Q: The target is acetolactate synthase from Massilia, possibly a single domain: MNDPHLPLRFSVPKTATLDTLEAVLAIARRGGLHLAALELDSSAAHDTVFLKLRALEPDLLDLFMTRLHNVIEIIDICPLPEKVARMHVA

The starting nanobody is: QVQLVESGGGLVQAGGSLRLSCAASGYTSSIHVMGWYRQAPGKERELVAGIFTRISFTYYADSVKGRFTISRDNAKNTVYLQMNSLKPEDTAVYYCAALLSYRSPTLYWGQGTQVTVSS

How does it sit on the target?

A: It has no reliable pose. All structures and binding outcomes here are computed, not measured. Residues are numbered sequentially along each chain, not by an antibody scheme.

Q: What does V33E+R103W do, in the binder's CDR1 and CDR3?

A: Neither original residue has dependable contacts. The pair is predicted to diminish binding, so the starting design remains the reference, the best so far. The pose stays uncertain, and neither mutation can be blamed alone.

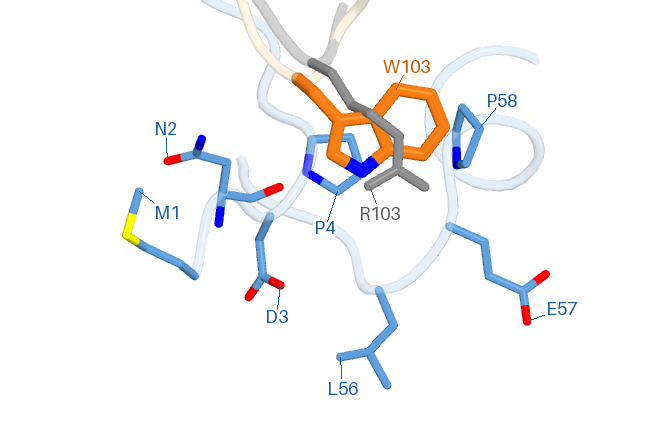
R103W is shown with the old side chain gray, the new one orange, and target residues including N2, P4 and P58 blue. The close-ups each come from a single predicted structure, whose polar contacts are dashed; the discussion ignores those that don't recur across predictions.

Q: And H32Y, in CDR1?

A: H32 has no assignable partners. Predicted affinity increases, making this the reference. Tyrosine only grazes target L6 and P79, though its larger ring may help settle the loop.

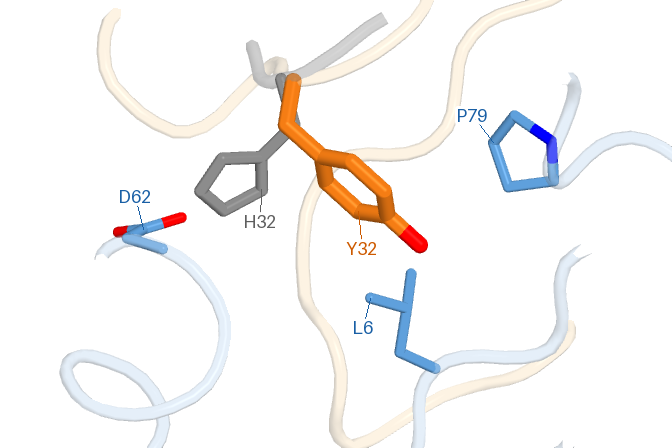
H32Y is shown with target L6, D62 and P79.

Q: What about S104T, in CDR3?

A: S104 makes no consistent target contact, and predicted affinity is essentially unchanged. Threonine finds no partner either, so serine stays.

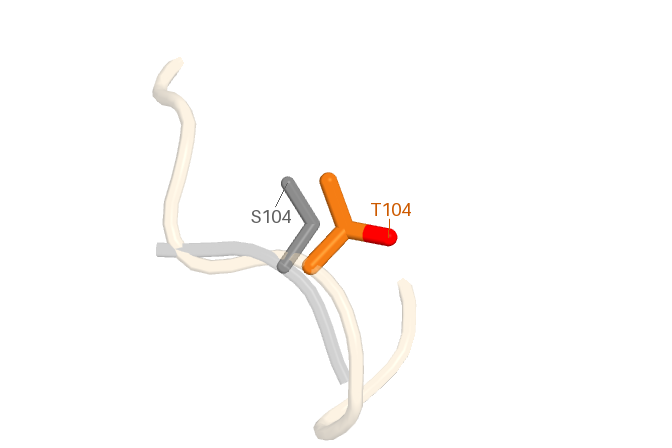
S104T has no target residue near enough to draw.

Q: How does F52L fare in CDR2?

A: F52 rests against target M65, I77, C78 and P79. This design is expected to be a weaker binder and is dropped. The pose becomes uncertain, suggesting that the ring helps seat the binder on this hydrophobic patch.

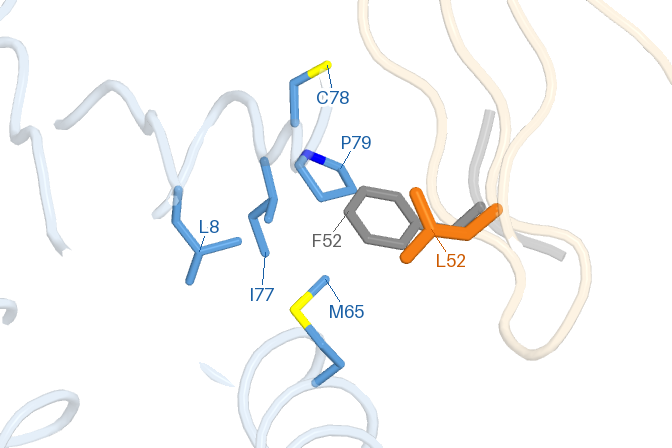
F52L appears with target M65, I77, C78 and P79.

Q: What about F57I+Y59S, also in CDR2?

A: F57 touches target L68, H69 and I77, while Y59 touches target D76 and C78. Predicted affinity is much higher, and both mutations enter the reference. I57 retains target H69 and I77, and S59 keeps both partners. Framework Y37 gains target L80, while F52 loses target C78. Smaller side chains may allow a closer fit, but their contributions cannot be separated.

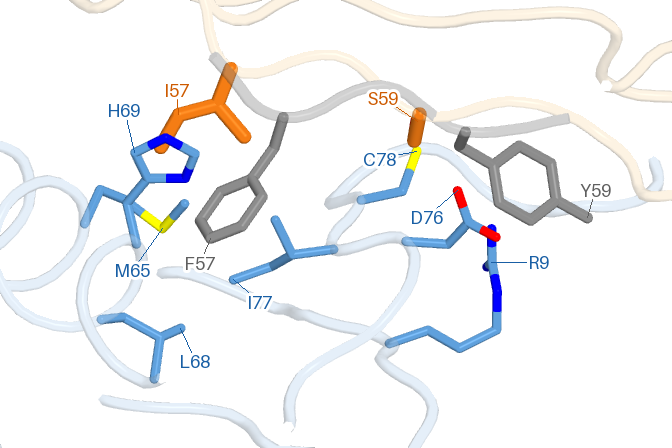
F57I+Y59S is shown with target L68, H69, D76, I77 and C78.

Q: And G35L, in CDR1?

A: G35 just brushes target L80. Predicted affinity decreases, so glycine stays. Leucine skims target P79 and P81 in a shifted pose. Binder S59 gains a hydrogen bond and R103 a salt bridge, but V33 and Y37 lose target L80, and Y37 loses its hydrogen bond to target P81. The added bulk probably displaces this stretch.

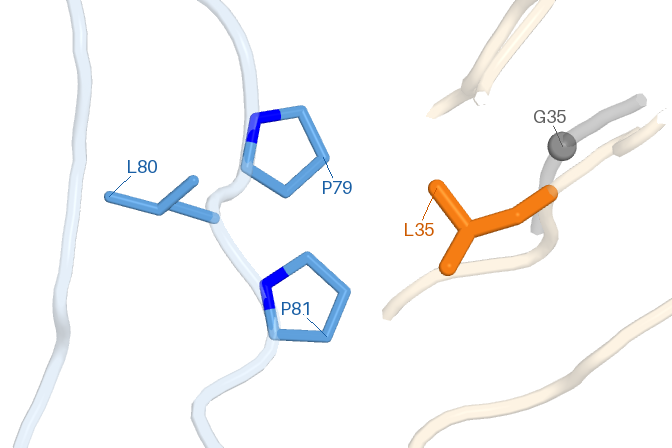
G35L appears with target P79, L80 and P81.

Q: What does F52L do on the current reference?

A: Here F52 lies against target M65 and P79. The mutation is predicted to diminish binding sharply and is discarded. Leucine touches the same residues, so the contacts alone do not explain this; a flat ring may fit better.

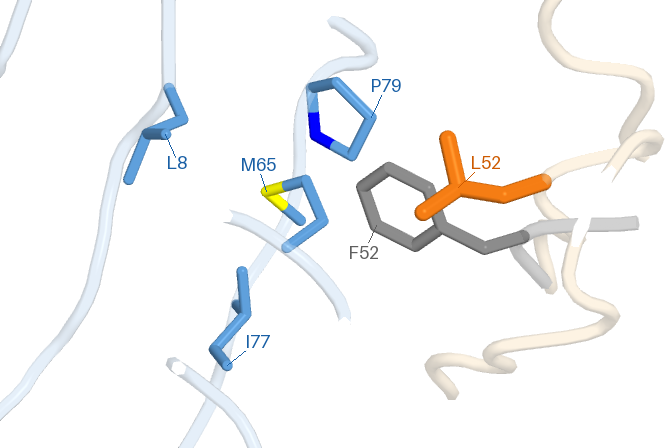
F52L is shown with target L8, M65, I77 and P79.

Q: What about R103K, in CDR3?

A: R103 hydrogen-bonds to the backbone of target N2 and leans on target P4. Predicted affinity is far lower, so arginine stays. Lysine touches both without the hydrogen bond, and binder S59 loses target D76. Arginine's broad hydrogen-bonding group seems to matter beyond its charge.

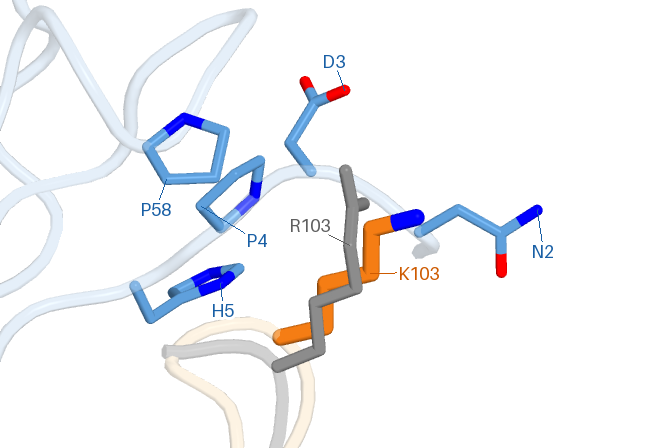
R103K appears with target N2, D3, P4 and H5.

Q: And its neighbor, Y102S?

A: Y102 nestles among target P4, H5, L6, P58, L61 and D62, hydrogen-bonding to that aspartate and, backbone to backbone, to H5. Predicted affinity is lower, and the reference stands. Serine keeps only P4 and the backbone bond, while other contacts rearrange. It probably leaves the ring's space unfilled.

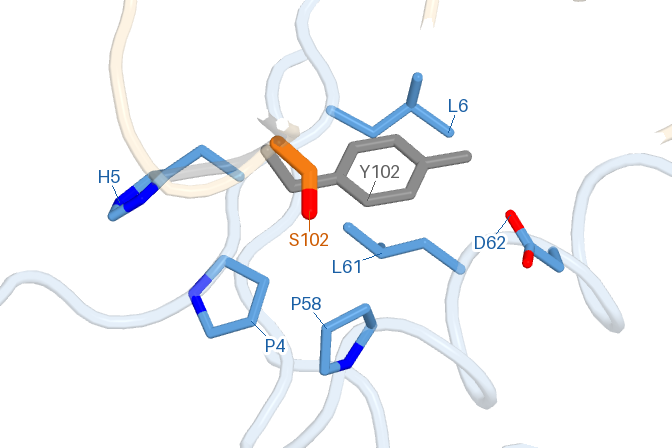
Y102S is shown with target P4, H5, L6, P58, L61 and D62.

Q: How about S59V, in CDR2?

A: S59 contacts target D76 and C78. The design is expected to be a weaker binder, so serine remains. Valine holds no steady contact, the pose moves, and binder V33 and Y37 lose target L80. A branched, nonpolar side chain may fit poorly here.

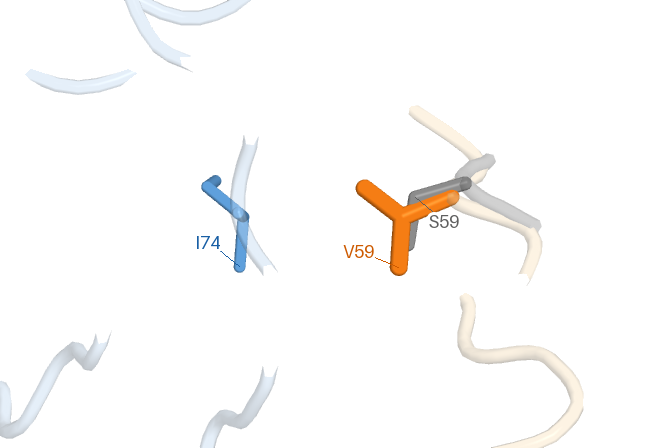
S59V appears with target I74, the old binder overlaid on the new pose.

Q: What does V33F do in CDR1?

A: V33 sits against target P79 and L80. The mutation is predicted to boost binding and joins the reference. Phenylalanine contacts P79 in a shifted pose. Binder Y37 trades target L80, V84 and its P81 hydrogen bond for C78 and a hydrogen bond to the P79 backbone, while binder L47 gains target D76. Aromatic packing against proline may favor this arrangement.

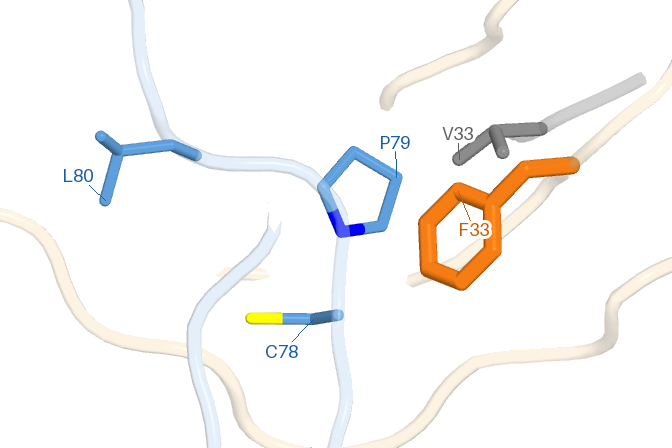
V33F is shown with target C78, P79 and L80.

Q: And R54N+P105Y, in CDR2 and CDR3?

A: R54 forms salt bridges with target D59 and D62, and P105 touches target H5 and P7. Predicted affinity decreases steeply, and neither mutation is kept. No reliable pose remains. Lost charge pairing, an altered loop shape or both could be responsible.

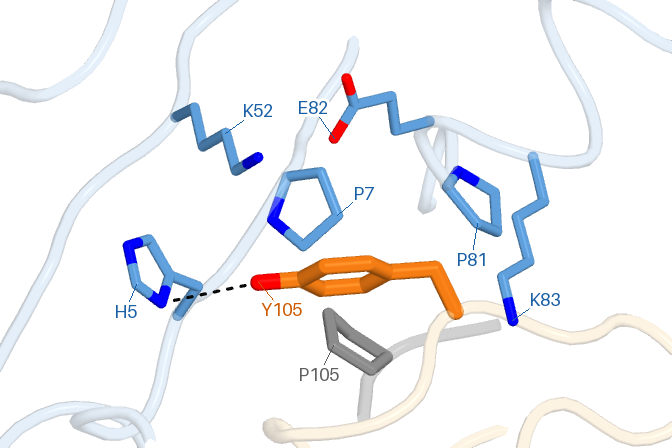
P105Y appears with target residues including H5, P7 and P81.

Q: What does S104T do on this reference?

A: S104 still lacks a steady partner. Predicted affinity stays about level, and the reference is retained. Threonine also makes no lasting contact, so its extra methyl probably has nothing to meet.

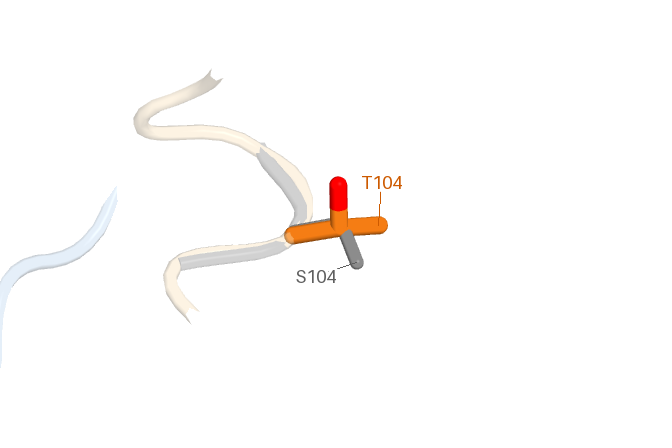
S104T is shown with no target residue in drawing range.

Q: What about T106H, also in CDR3?

A: T106 has no regular target contact. The design is expected to bind about equally well and is not adopted. Histidine reaches target E82 and binder F52 gains target C78, apparently adding little.

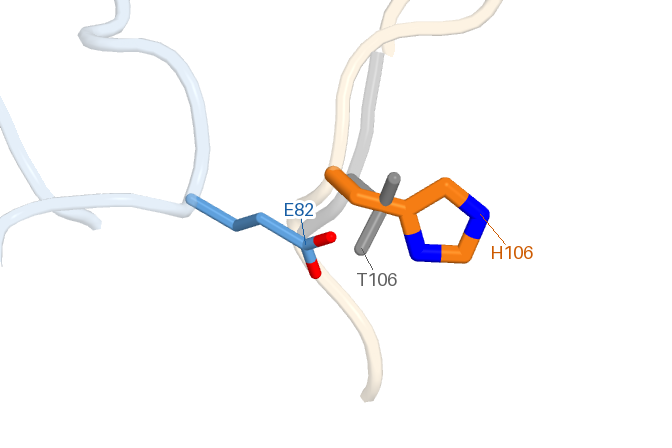
T106H appears with target E82.

Q: How does Y102H fare?

A: Y102 lies against target P4, L6, P58, L61 and D62, hydrogen-bonded as before. Predicted affinity is much lower, so tyrosine stays. Histidine merely grazes target H5, suggesting that a smaller, more polar ring cannot hold this largely hydrophobic site.

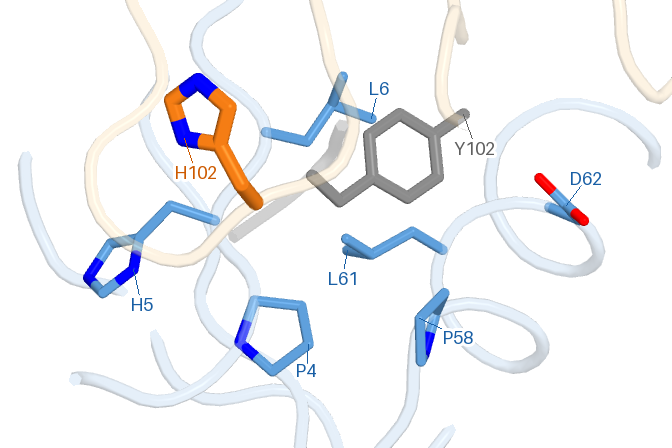
Y102H is shown with target P4, H5, L6, P58, L61 and D62.

Q: And Y32F+Y102D?

A: Y32 lightly touches target P58 and D62, beside the site Y102 fills. The pair is predicted to diminish binding greatly and is dropped. F32 meets target L6, L61 and D62, but D102 hardly reaches target P4, and binder R103 loses target N2 and P4. Replacing the ring with a negative charge near an acidic patch is a plausible cause, though that mutation is not isolated.

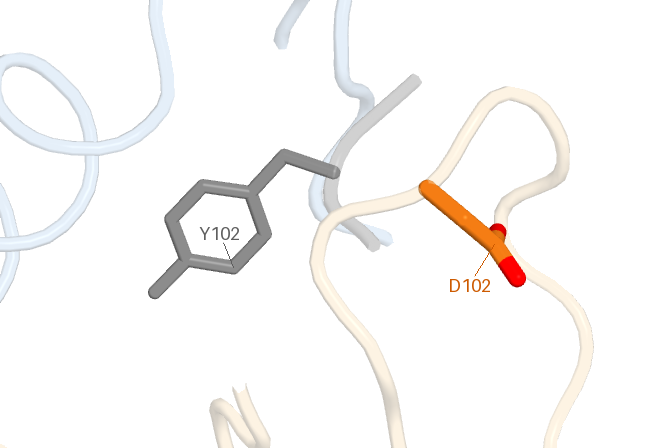
Y102D appears with the old binder overlaid on the new pose and no target residue close enough to draw.

Q: What about L107R, in CDR3?

A: L107 rests on target P79. This is expected to be a far weaker binder, so leucine stays. Arginine hydrogen-bonds to the backbone of target L80 and touches P81, but binder Y37 loses its bond to target P79, L47 loses target D76, and Y102 loses packing with target D62. The new bond probably cannot replace nonpolar packing around the proline.

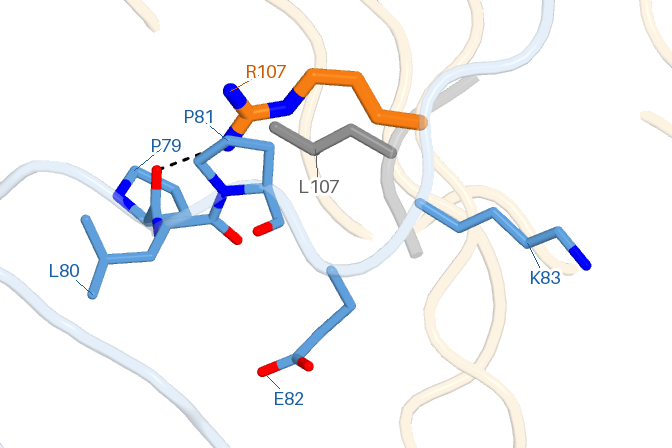
L107R is shown with target P79, L80, P81 and E82.

Q: Which design is best overall?

A: H32Y+V33F+F57I+Y59S has far higher predicted affinity than the start, and a confidently modelled interface. Its sequence is: QVQLVESGGGLVQAGGSLRLSCAASGYTSSIYFMGWYRQAPGKERELVAGIFTRISITSYADSVKGRFTISRDNAKNTVYLQMNSLKPEDTAVYYCAALLSYRSPTLYWGQGTQVTVSS

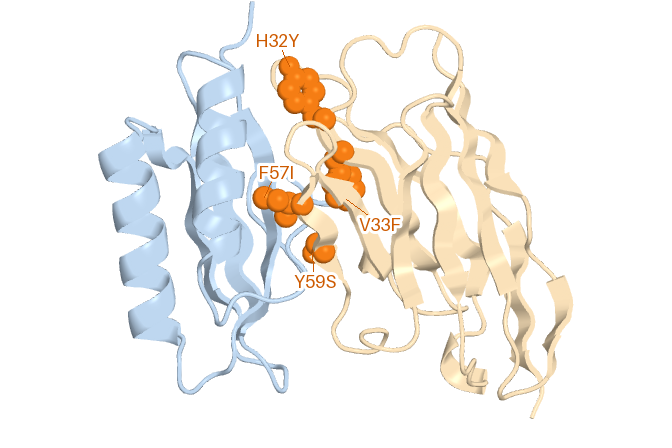
The whole complex shows the target pale blue and the binder pale orange, with H32Y+V33F+F57I+Y59S as orange spheres.

Q: What does this target want from a binder?

A: The predictions favor aromatic and nonpolar packing around target P79, supplied by binder F33, F52 and L107, with framework Y37, L47 and W109 along the same target loop. In CDR3, they favor tyrosine at 102 to fill the site by target L6 and L61 and bond to target D62, and arginine at 103 to reach the target's N2 backbone. Tyrosine is preferred to histidine at binder position 32.

Paired mutations give less direct support for binder R54 opposite target D59 and D62, proline at 105, and the compact I57 and S59 in place of aromatics.

On the binder, the predictions argue against bulk at 35, valine at 59, arginine at 107 and even conservative replacements at 52, 102 and 103. The mutations at 104 and 106 make little predicted difference.